Client: A methionine lies amid the hydrophobic strand residues of the site I am asking about, on a bacterial profilin. The binder is a nanobody.

Target sequence: MSVATPDWVARHDAKLVASENGQSWMLFFGDELTYLISLIPSKGKHGVKIMQTINGKQLPCDKIFDTADEACLAGLDVFRAKVGW

Starting nanobody: QVQLQESGGGLVQPGGSLRLSCTASESLFSINDMGWYRQISGKERELVARIAIKRGRTDYSDSVKGRFTITRDNTKNTVYLQMNSLKRGDTAVYYCNAFVVRRGLFSEIWGQGTQVTVSS

Modelled complex:
């Protein structure tokens, strides 16, 4: 199930590109890939991993969600909170 | 589908150098990003270096900055990782990685890995 790109992404001149398998998203600013958000299976539910491409470090998110869509949106919110948007 | 072929791994003494190569089965212009990850035994795979193919921007993990350099050669469809001042802690399987964007979606492609061993 694809997740609609949130309005705040477009307002910040950013672009979200989904993977073909629906398990990951690339977040671009201009032409530069900046974040990778990935779904992680966890206890029959969905976790999320957010990686900063500049240094390879993960942003913390230890919550588990009932659906993949919830996990994706939570990953985007972790990123949003990190950058203060 | 893009395939990645790694080479250049091996055994080297501390302080030595190696150059890893990763050749893509298609032109690098169809590839958005390439990079190197490594897996140290008993640990998760971690980023080493990345290069944005179009603009050439490079990013490095803190553990390798100043010692490793990622470069590209578009005429050979190849990305290189020059590893200098190698330490025993750099011993790992090194994997080439690529992101390919087509028709508004992306695929993540991995190579098979090449062993780098730093030992006296």
């Amino acid at each position: 199930m694809s997740v609609a790109t949130p309005d705040w992404v477009a307002r910040h001149d950013a672009k979200l590109v989904a993977s073909e398998n629906g398990q990951s998203w690339m977040l671009f600013f201009g032409d530069e890939l900046t974040y990778l958000i990935s779904l992680i299976p966890s206890k029959g539910k969905h976790g999320v991993k957010i990686m900063q491409t500049i240094n390879g470090k993960q942003l913390p998110c230890d919550k588990i969600f009932d659906t993949a869509d919830e996990a994706c949106l939570a990953g985007l919110d972790v990123f949003r909170a990190k950058v203060g948007w | 589908q893009v395939q990645l072929q790694e080479s250049g791994g091996g055994l080297v003494q501390p302080g030595g150098s190696l150059r890893l190569s990763c050749t893509a089965s298609e032109s690098l212009f169809s590839i958005n990003d390439m990079g190197w990850y490594r897996q140290i035994s008993g640990k998760e795979r971690e980023l080493v270096a990345r290069i944005a193919i179009k603009r050439g921007r490079t990013d490095y993990s803190d553990s390798v900055k100043g010692r490793f350099t990622i470069t590209r050669d578009n005429t050979k469809n190849t990305v290189y990782l020059q590893m200098n001042s190698l330490k025993r802690g750099d011993t790992a399987v090194y994997y080439c990685n690529a992101f390919v964007v087509r028709r508004g979606l992306f695929s993540e492609i991995w190579g098979q890995g090449t062993q780098v061993t730093v030992s006296s």

How do they meet?

Consultant: That methionine, the target's Met26, touches Phe99 and Phe106 of the binder's CDR3 loop, while CDR2 lies against the target's Asp31, Glu32 and Ile54. Numbering is sequential along each chain, without an antibody scheme. Every structure here, and every gain, loss or tie, is a computed estimate rather than a measurement. Each candidate is compared with the parent, the best design so far.

Client: How would you rate T58A/V101I as a change to binding?

Consultant: Strongly beneficial, the predictions say, so it becomes the parent. In CDR3, Val101 only grazes the target's Met26, whereas Ile101 rests on both Met26 and Val17. The extra carbon plausibly fills out this hydrophobic patch, although the binder gives up contacts with the target's Phe28 and Leu33. Position 58 in CDR2 makes no lasting contact either way, but its contribution cannot be separated out.

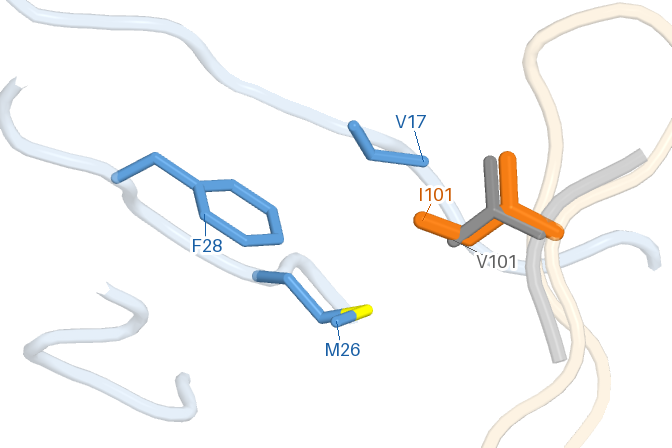
V101I is shown beside target Val17, Met26 and Phe28, with the old side chain gray, the new one orange and target residues blue. Here and below, any dashes link polar atoms that lie close in one sampled model; the text counts only contacts that most of the models share.

Client: Is D33E/R50K likely to make the binder stickier?

Consultant: No, it is predicted to be far less sticky. The parent's Arg50, in CDR2, lies against the target's Thr53 and hydrogen-bonds to the backbone of Leu33, which Asp33 in CDR1 just brushes. The candidate has no reliable bound arrangement. Both substitutions preserve charge, so side-chain shape or hydrogen-bond geometry may matter here.

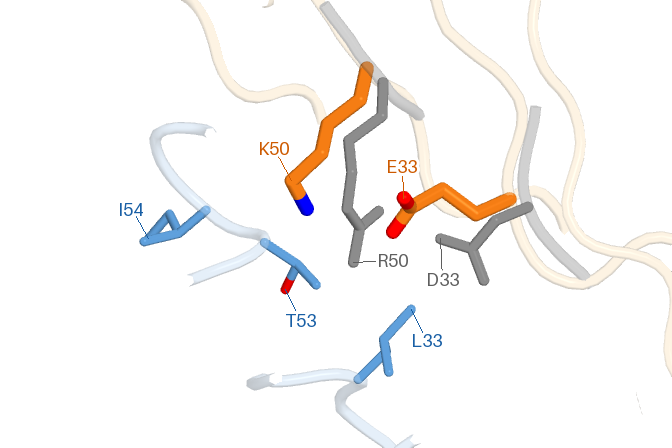
D33E/R50K is shown with target Leu33, Thr53 and Ile54.

Client: Gain, loss or no change from D59P/G104Y?

Consultant: A predicted loss. Pro59 in CDR2 keeps the aspartate's contact with the target's Ile54, but the binder's Arg50 comes away from target Thr53. In CDR3, Tyr104 skims the target's Val17 and Ala18 just as glycine does. Adding proline and removing glycine both restrict the backbone, which might be the cost.

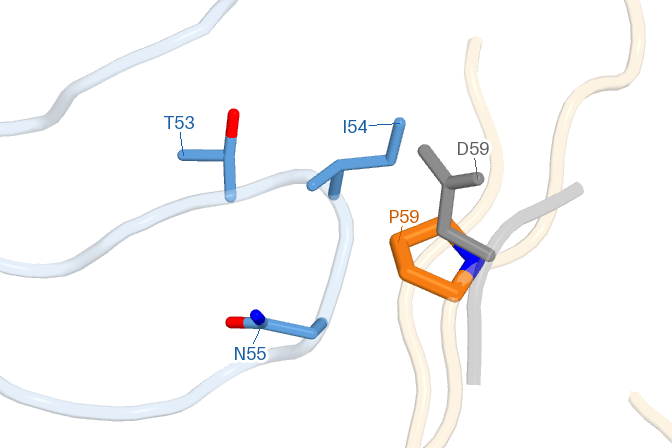
D59P is shown with target Thr53, Ile54 and Asn55.

Client: With I101L/R103T, does the binder become less sticky?

Consultant: Yes, less sticky in the predictions. Leu101 holds the target's Met26 but loses Val17, and Thr103, also in CDR3, drops the arginine's faint contact with target Glu20. Renewed contacts with the target's Phe28 and Leu33 do not make up the difference. Isoleucine's branching may fit the patch better, though either substitution could be responsible.

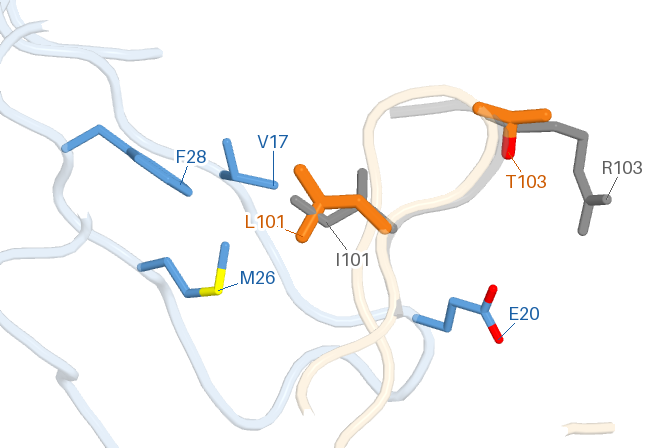
I101L/R103T is shown with target Val17, Glu20, Met26 and Phe28.

Client: How does D59N/L105F rate?

Consultant: Beneficial, as modelled, and it is the new parent. The binder's Asp59 sits near the like-charged target Glu32; neutral Asn59 keeps contact with Ile54 and adds Thr53. In CDR3, Phe105 covers the target's Ser19 as well as the Ala18 and Glu20 that leucine reaches. Elsewhere, the binder's Ile101 gains target Phe28, while its Arg55 loses a salt bridge to Glu32. Neither substitution can take the credit alone.

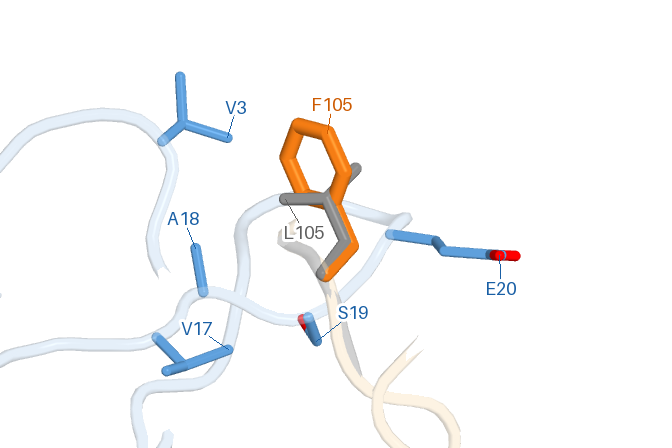
L105F is shown with target Ala18, Ser19 and Glu20.

Client: Would N32F/F106W make it stickier?

Consultant: No, binding is expected to be far weaker. The parent's Phe106 nestles among the target's Val17, Ala18, Ser19, Ser24, Trp25 and Met26, with backbone hydrogen bonds to Ala18 and Glu20. Asn32 in CDR1 lightly touches target Met26 and Phe28. The candidate cannot be placed with confidence, so crowding by the larger rings is only a guess.

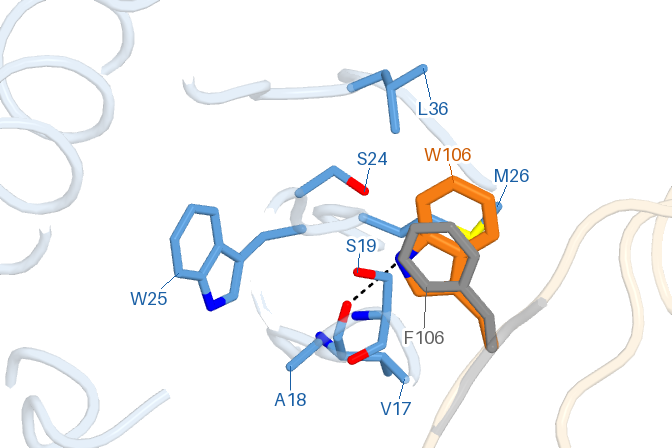
F106W is shown with target Val17, Ser24, Trp25 and Met26.

Client: Is N59I/F106Y a gain, a loss or neither?

Consultant: A large computed loss, with no dependable complex to inspect. Tyrosine adds a hydroxyl where Phe106 fits closely against the target, and burying that group without a partner would be costly. Isoleucine also replaces the binder's polar Asn59 beside target Thr53 and Ile54, so the blame may be shared.

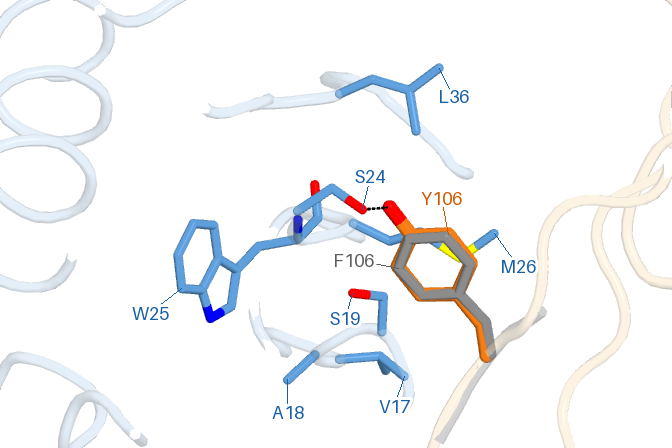
F106Y is shown with target Val17, Ser24, Trp25 and Met26.

Client: Does N59L/F99Y loosen the binder's hold?

Consultant: Yes, the predicted hold is far weaker. The parent's Phe99 lies on the target's Met26 and Leu36, hydrophobic neighbours that may suit a hydroxyl poorly. Leu59, meanwhile, lacks the amide that Asn59 presents near target Thr53. The candidate's position is too uncertain to tell these explanations apart.

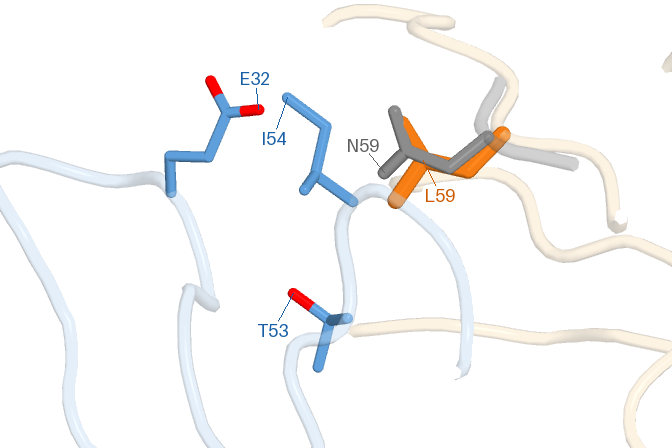
N59L is shown with target Glu32, Thr53 and Ile54.

Client: What is your rating of G104Y/F106K?

Consultant: Very harmful, by the predictions, and no convincing fit emerges. Lysine puts a flexible, charged chain where the binder's Phe106 ring meets the target's Val17, Trp25 and Met26, probably a poor exchange. G104Y appears in an earlier candidate that fares worse but still docks, which points toward Lys106 without isolating it.

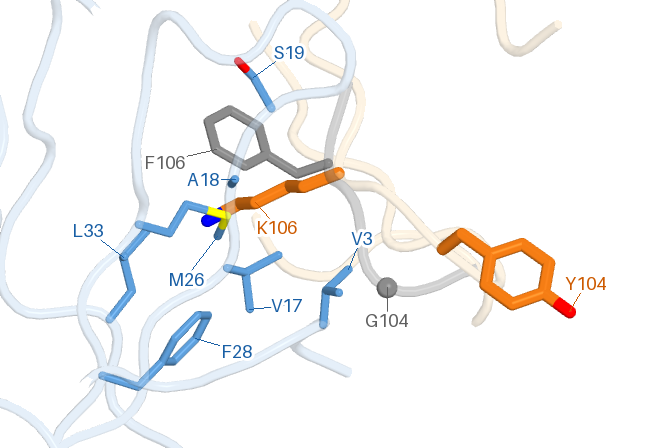
G104Y/F106K is laid onto the parent's pose, near target Val17, Ala18, Ser19 and Met26.

Client: Is F99L/F105L likely to be stickier?

Consultant: Yes, it is predicted to be stickier and becomes the parent. Leu99 keeps the phenylalanine's contacts with the target's Met26 and Leu36. Position 105 returns to leucine and still covers target Ala18, Ser19 and Glu20, while the binder's Ile101 regains target Val17. Smaller side chains may let CDR3 settle better, and a ring at 105 is evidently dispensable.

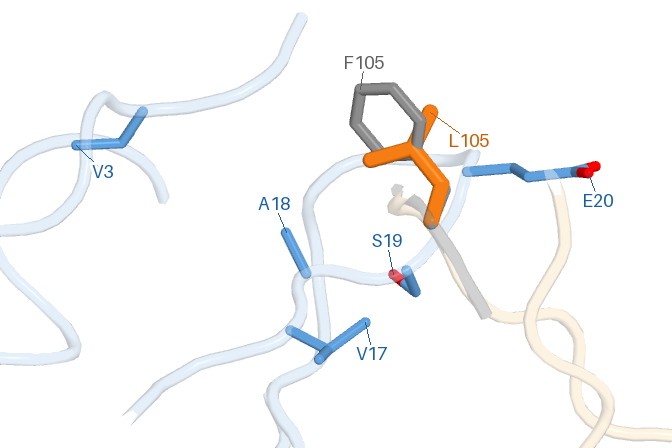
F105L is shown with target Ala18, Ser19 and Glu20.

Client: Gain, loss or no change with R57K/F106N?

Consultant: A large predicted loss, leaving no trustworthy placement. In the parent, Arg57 of CDR2 forms a salt bridge with the target's Glu32, which lysine could in principle preserve. Small, polar asparagine seems much less able to replace Phe106 against the target's Val17, Trp25 and Met26.

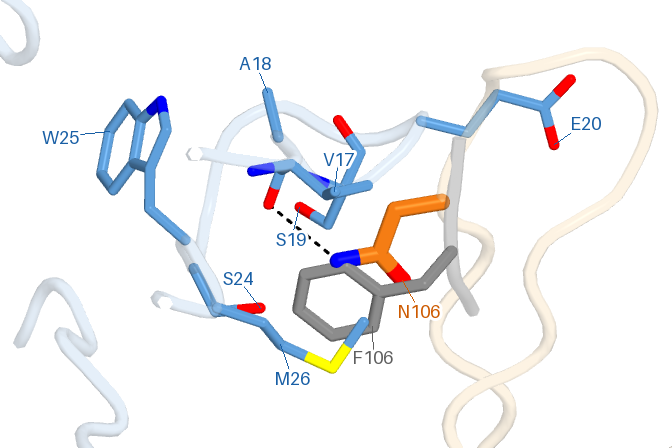
F106N is shown with target Val17, Ala18, Trp25 and Met26.

Client: Does the binder become less sticky with R55H/R57K?

Consultant: No, it is modelled as about equally sticky, and the parent stays. Lys57 keeps the salt bridge to the target's Glu32. His55, also in CDR2, loses the arginine's bridge to target Asp31 and hardly reaches it, so that bridge appears expendable. Tolerance of Lys57 here also suggests that F106N drives the previous loss.

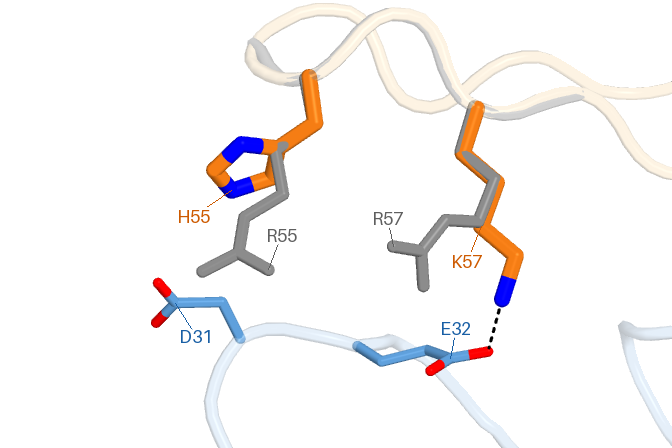
R55H/R57K is shown with target Asp31 and Glu32.

Client: How would you judge R55K/L99F?

Consultant: Harmful to predicted binding. Lys55 retains the salt bridge to the target's Asp31. Phe99 keeps target Leu36 but trades Met26 for Leu33, and the binder's Asn32 picks up target Phe28. This fits a preference for leucine at 99, although both comparisons of leucine with phenylalanine include a second substitution.

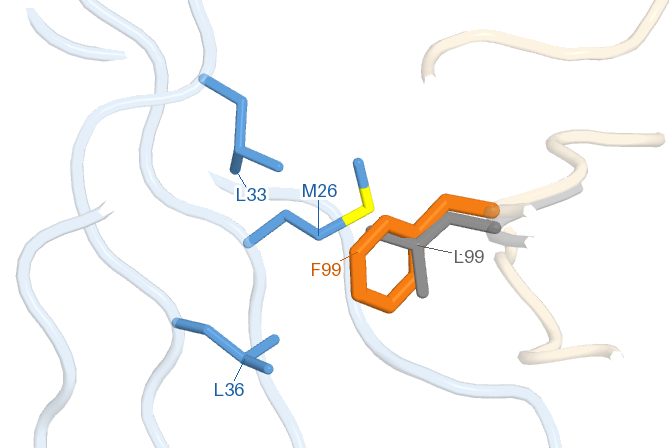
L99F is shown with target Met26, Leu33 and Leu36.

Client: Should S30N/N59D make it stickier?

Consultant: No, computed binding is about unchanged, so the parent is kept. Position 30 in CDR1 has no lasting target contact with either residue, and Asp59 touches the target's Thr53 and Ile54 just as Asn59 does. That cautions against crediting the earlier D59N/L105F gain simply to removing a negative charge.

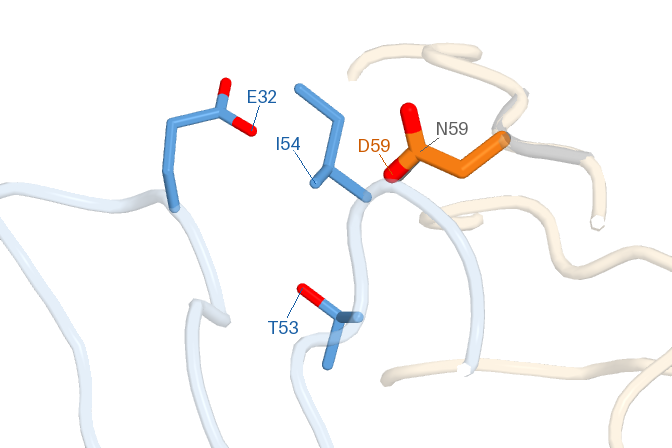
N59D is shown with target Glu32, Thr53 and Ile54.

Client: Does N32A/R50N bring a gain, a loss or no change?

Consultant: A large loss in the predictions. Ala32 brushes the target's Met26 and Phe28 much as asparagine does, but Asn50 scarcely reaches target Thr53, where arginine rests. The binder's Leu47, Asn59 and Leu99 also lose the target's Met51, Thr53 and Leu36 respectively, despite new contacts from Arg57 to target Ile54 and Phe106 to target Leu36. The long Arg50 may help seat the whole interface, though it is never changed alone.

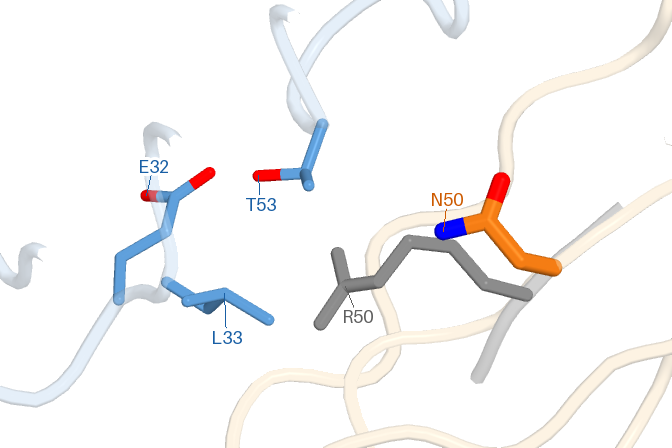
R50N is shown with target Glu32, Leu33 and Thr53.

Client: With R57F/F106H, is the binder less sticky?

Consultant: Yes, far less sticky as predicted, with no well-defined complex. Phe57 cannot form the arginine's salt bridge to the target's Glu32. His106 keeps a ring, but a smaller and more polar one, which may suit the target's Val17 and Met26 poorly. Either change could account for the result.

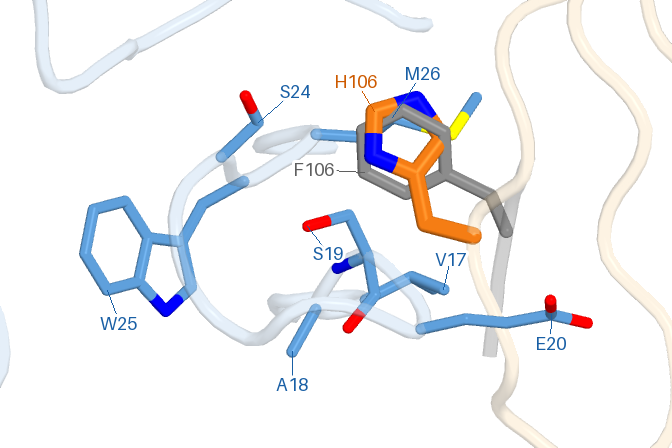
F106H is laid onto the parent's pose, near target Val17, Ala18, Trp25 and Met26.

Client: Which design comes out best overall?

Consultant: The one carrying T58A/D59N/F99L/V101I. Its predicted binding is far better than the starting nanobody's, and its interface is modelled with confidence.

Final sequence: QVQLQESGGGLVQPGGSLRLSCTASESLFSINDMGWYRQISGKERELVARIAIKRGRANYSDSVKGRFTITRDNTKNTVYLQMNSLKRGDTAVYYCNALVIRRGLFSEIWGQGTQVTVSS

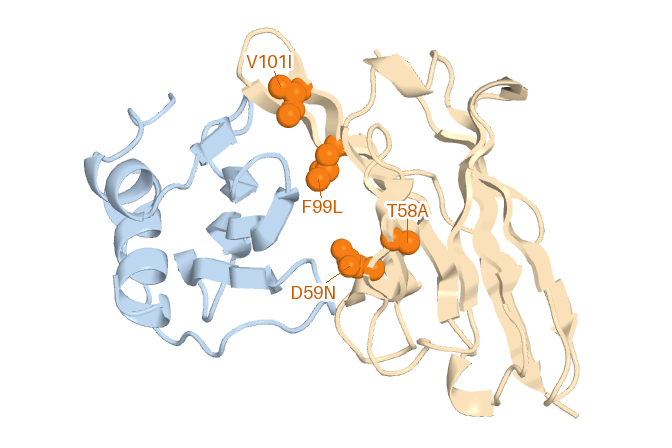
The whole final complex is shown with the target pale blue, the binder pale orange and the side chains that differ from the start as orange spheres.

Client: What does this target want from a binder?

Consultant: The predictions favor a closely fitted, hydrophobic CDR3 around the target's Met26. That means Leu99 reaching target Leu36, Ile101 spanning target Val17 to Phe28, and Phe106 tucked beside target Trp25 with its backbone bonded to Ala18 and Glu20. Leucine suffices at 105, and the binder's Ser107 adds a hydrogen bond to target Glu20.

In CDR2, they favor Arg50 against the target's Thr53, arginine or lysine at 57 opposite target Glu32, and a small polar residue, asparagine or aspartate, at 59. Position 55 seems more forgiving. Framework Leu47 extends the interface over the target's Met51 and Gly56.

They disfavor every candidate that replaces Phe106 or Arg50, puts proline, isoleucine or leucine at 59, or puts tyrosine at 99 or 104. Because the substitutions come in pairs, these warnings are inferences, and the one against replacing Phe106 has the most support.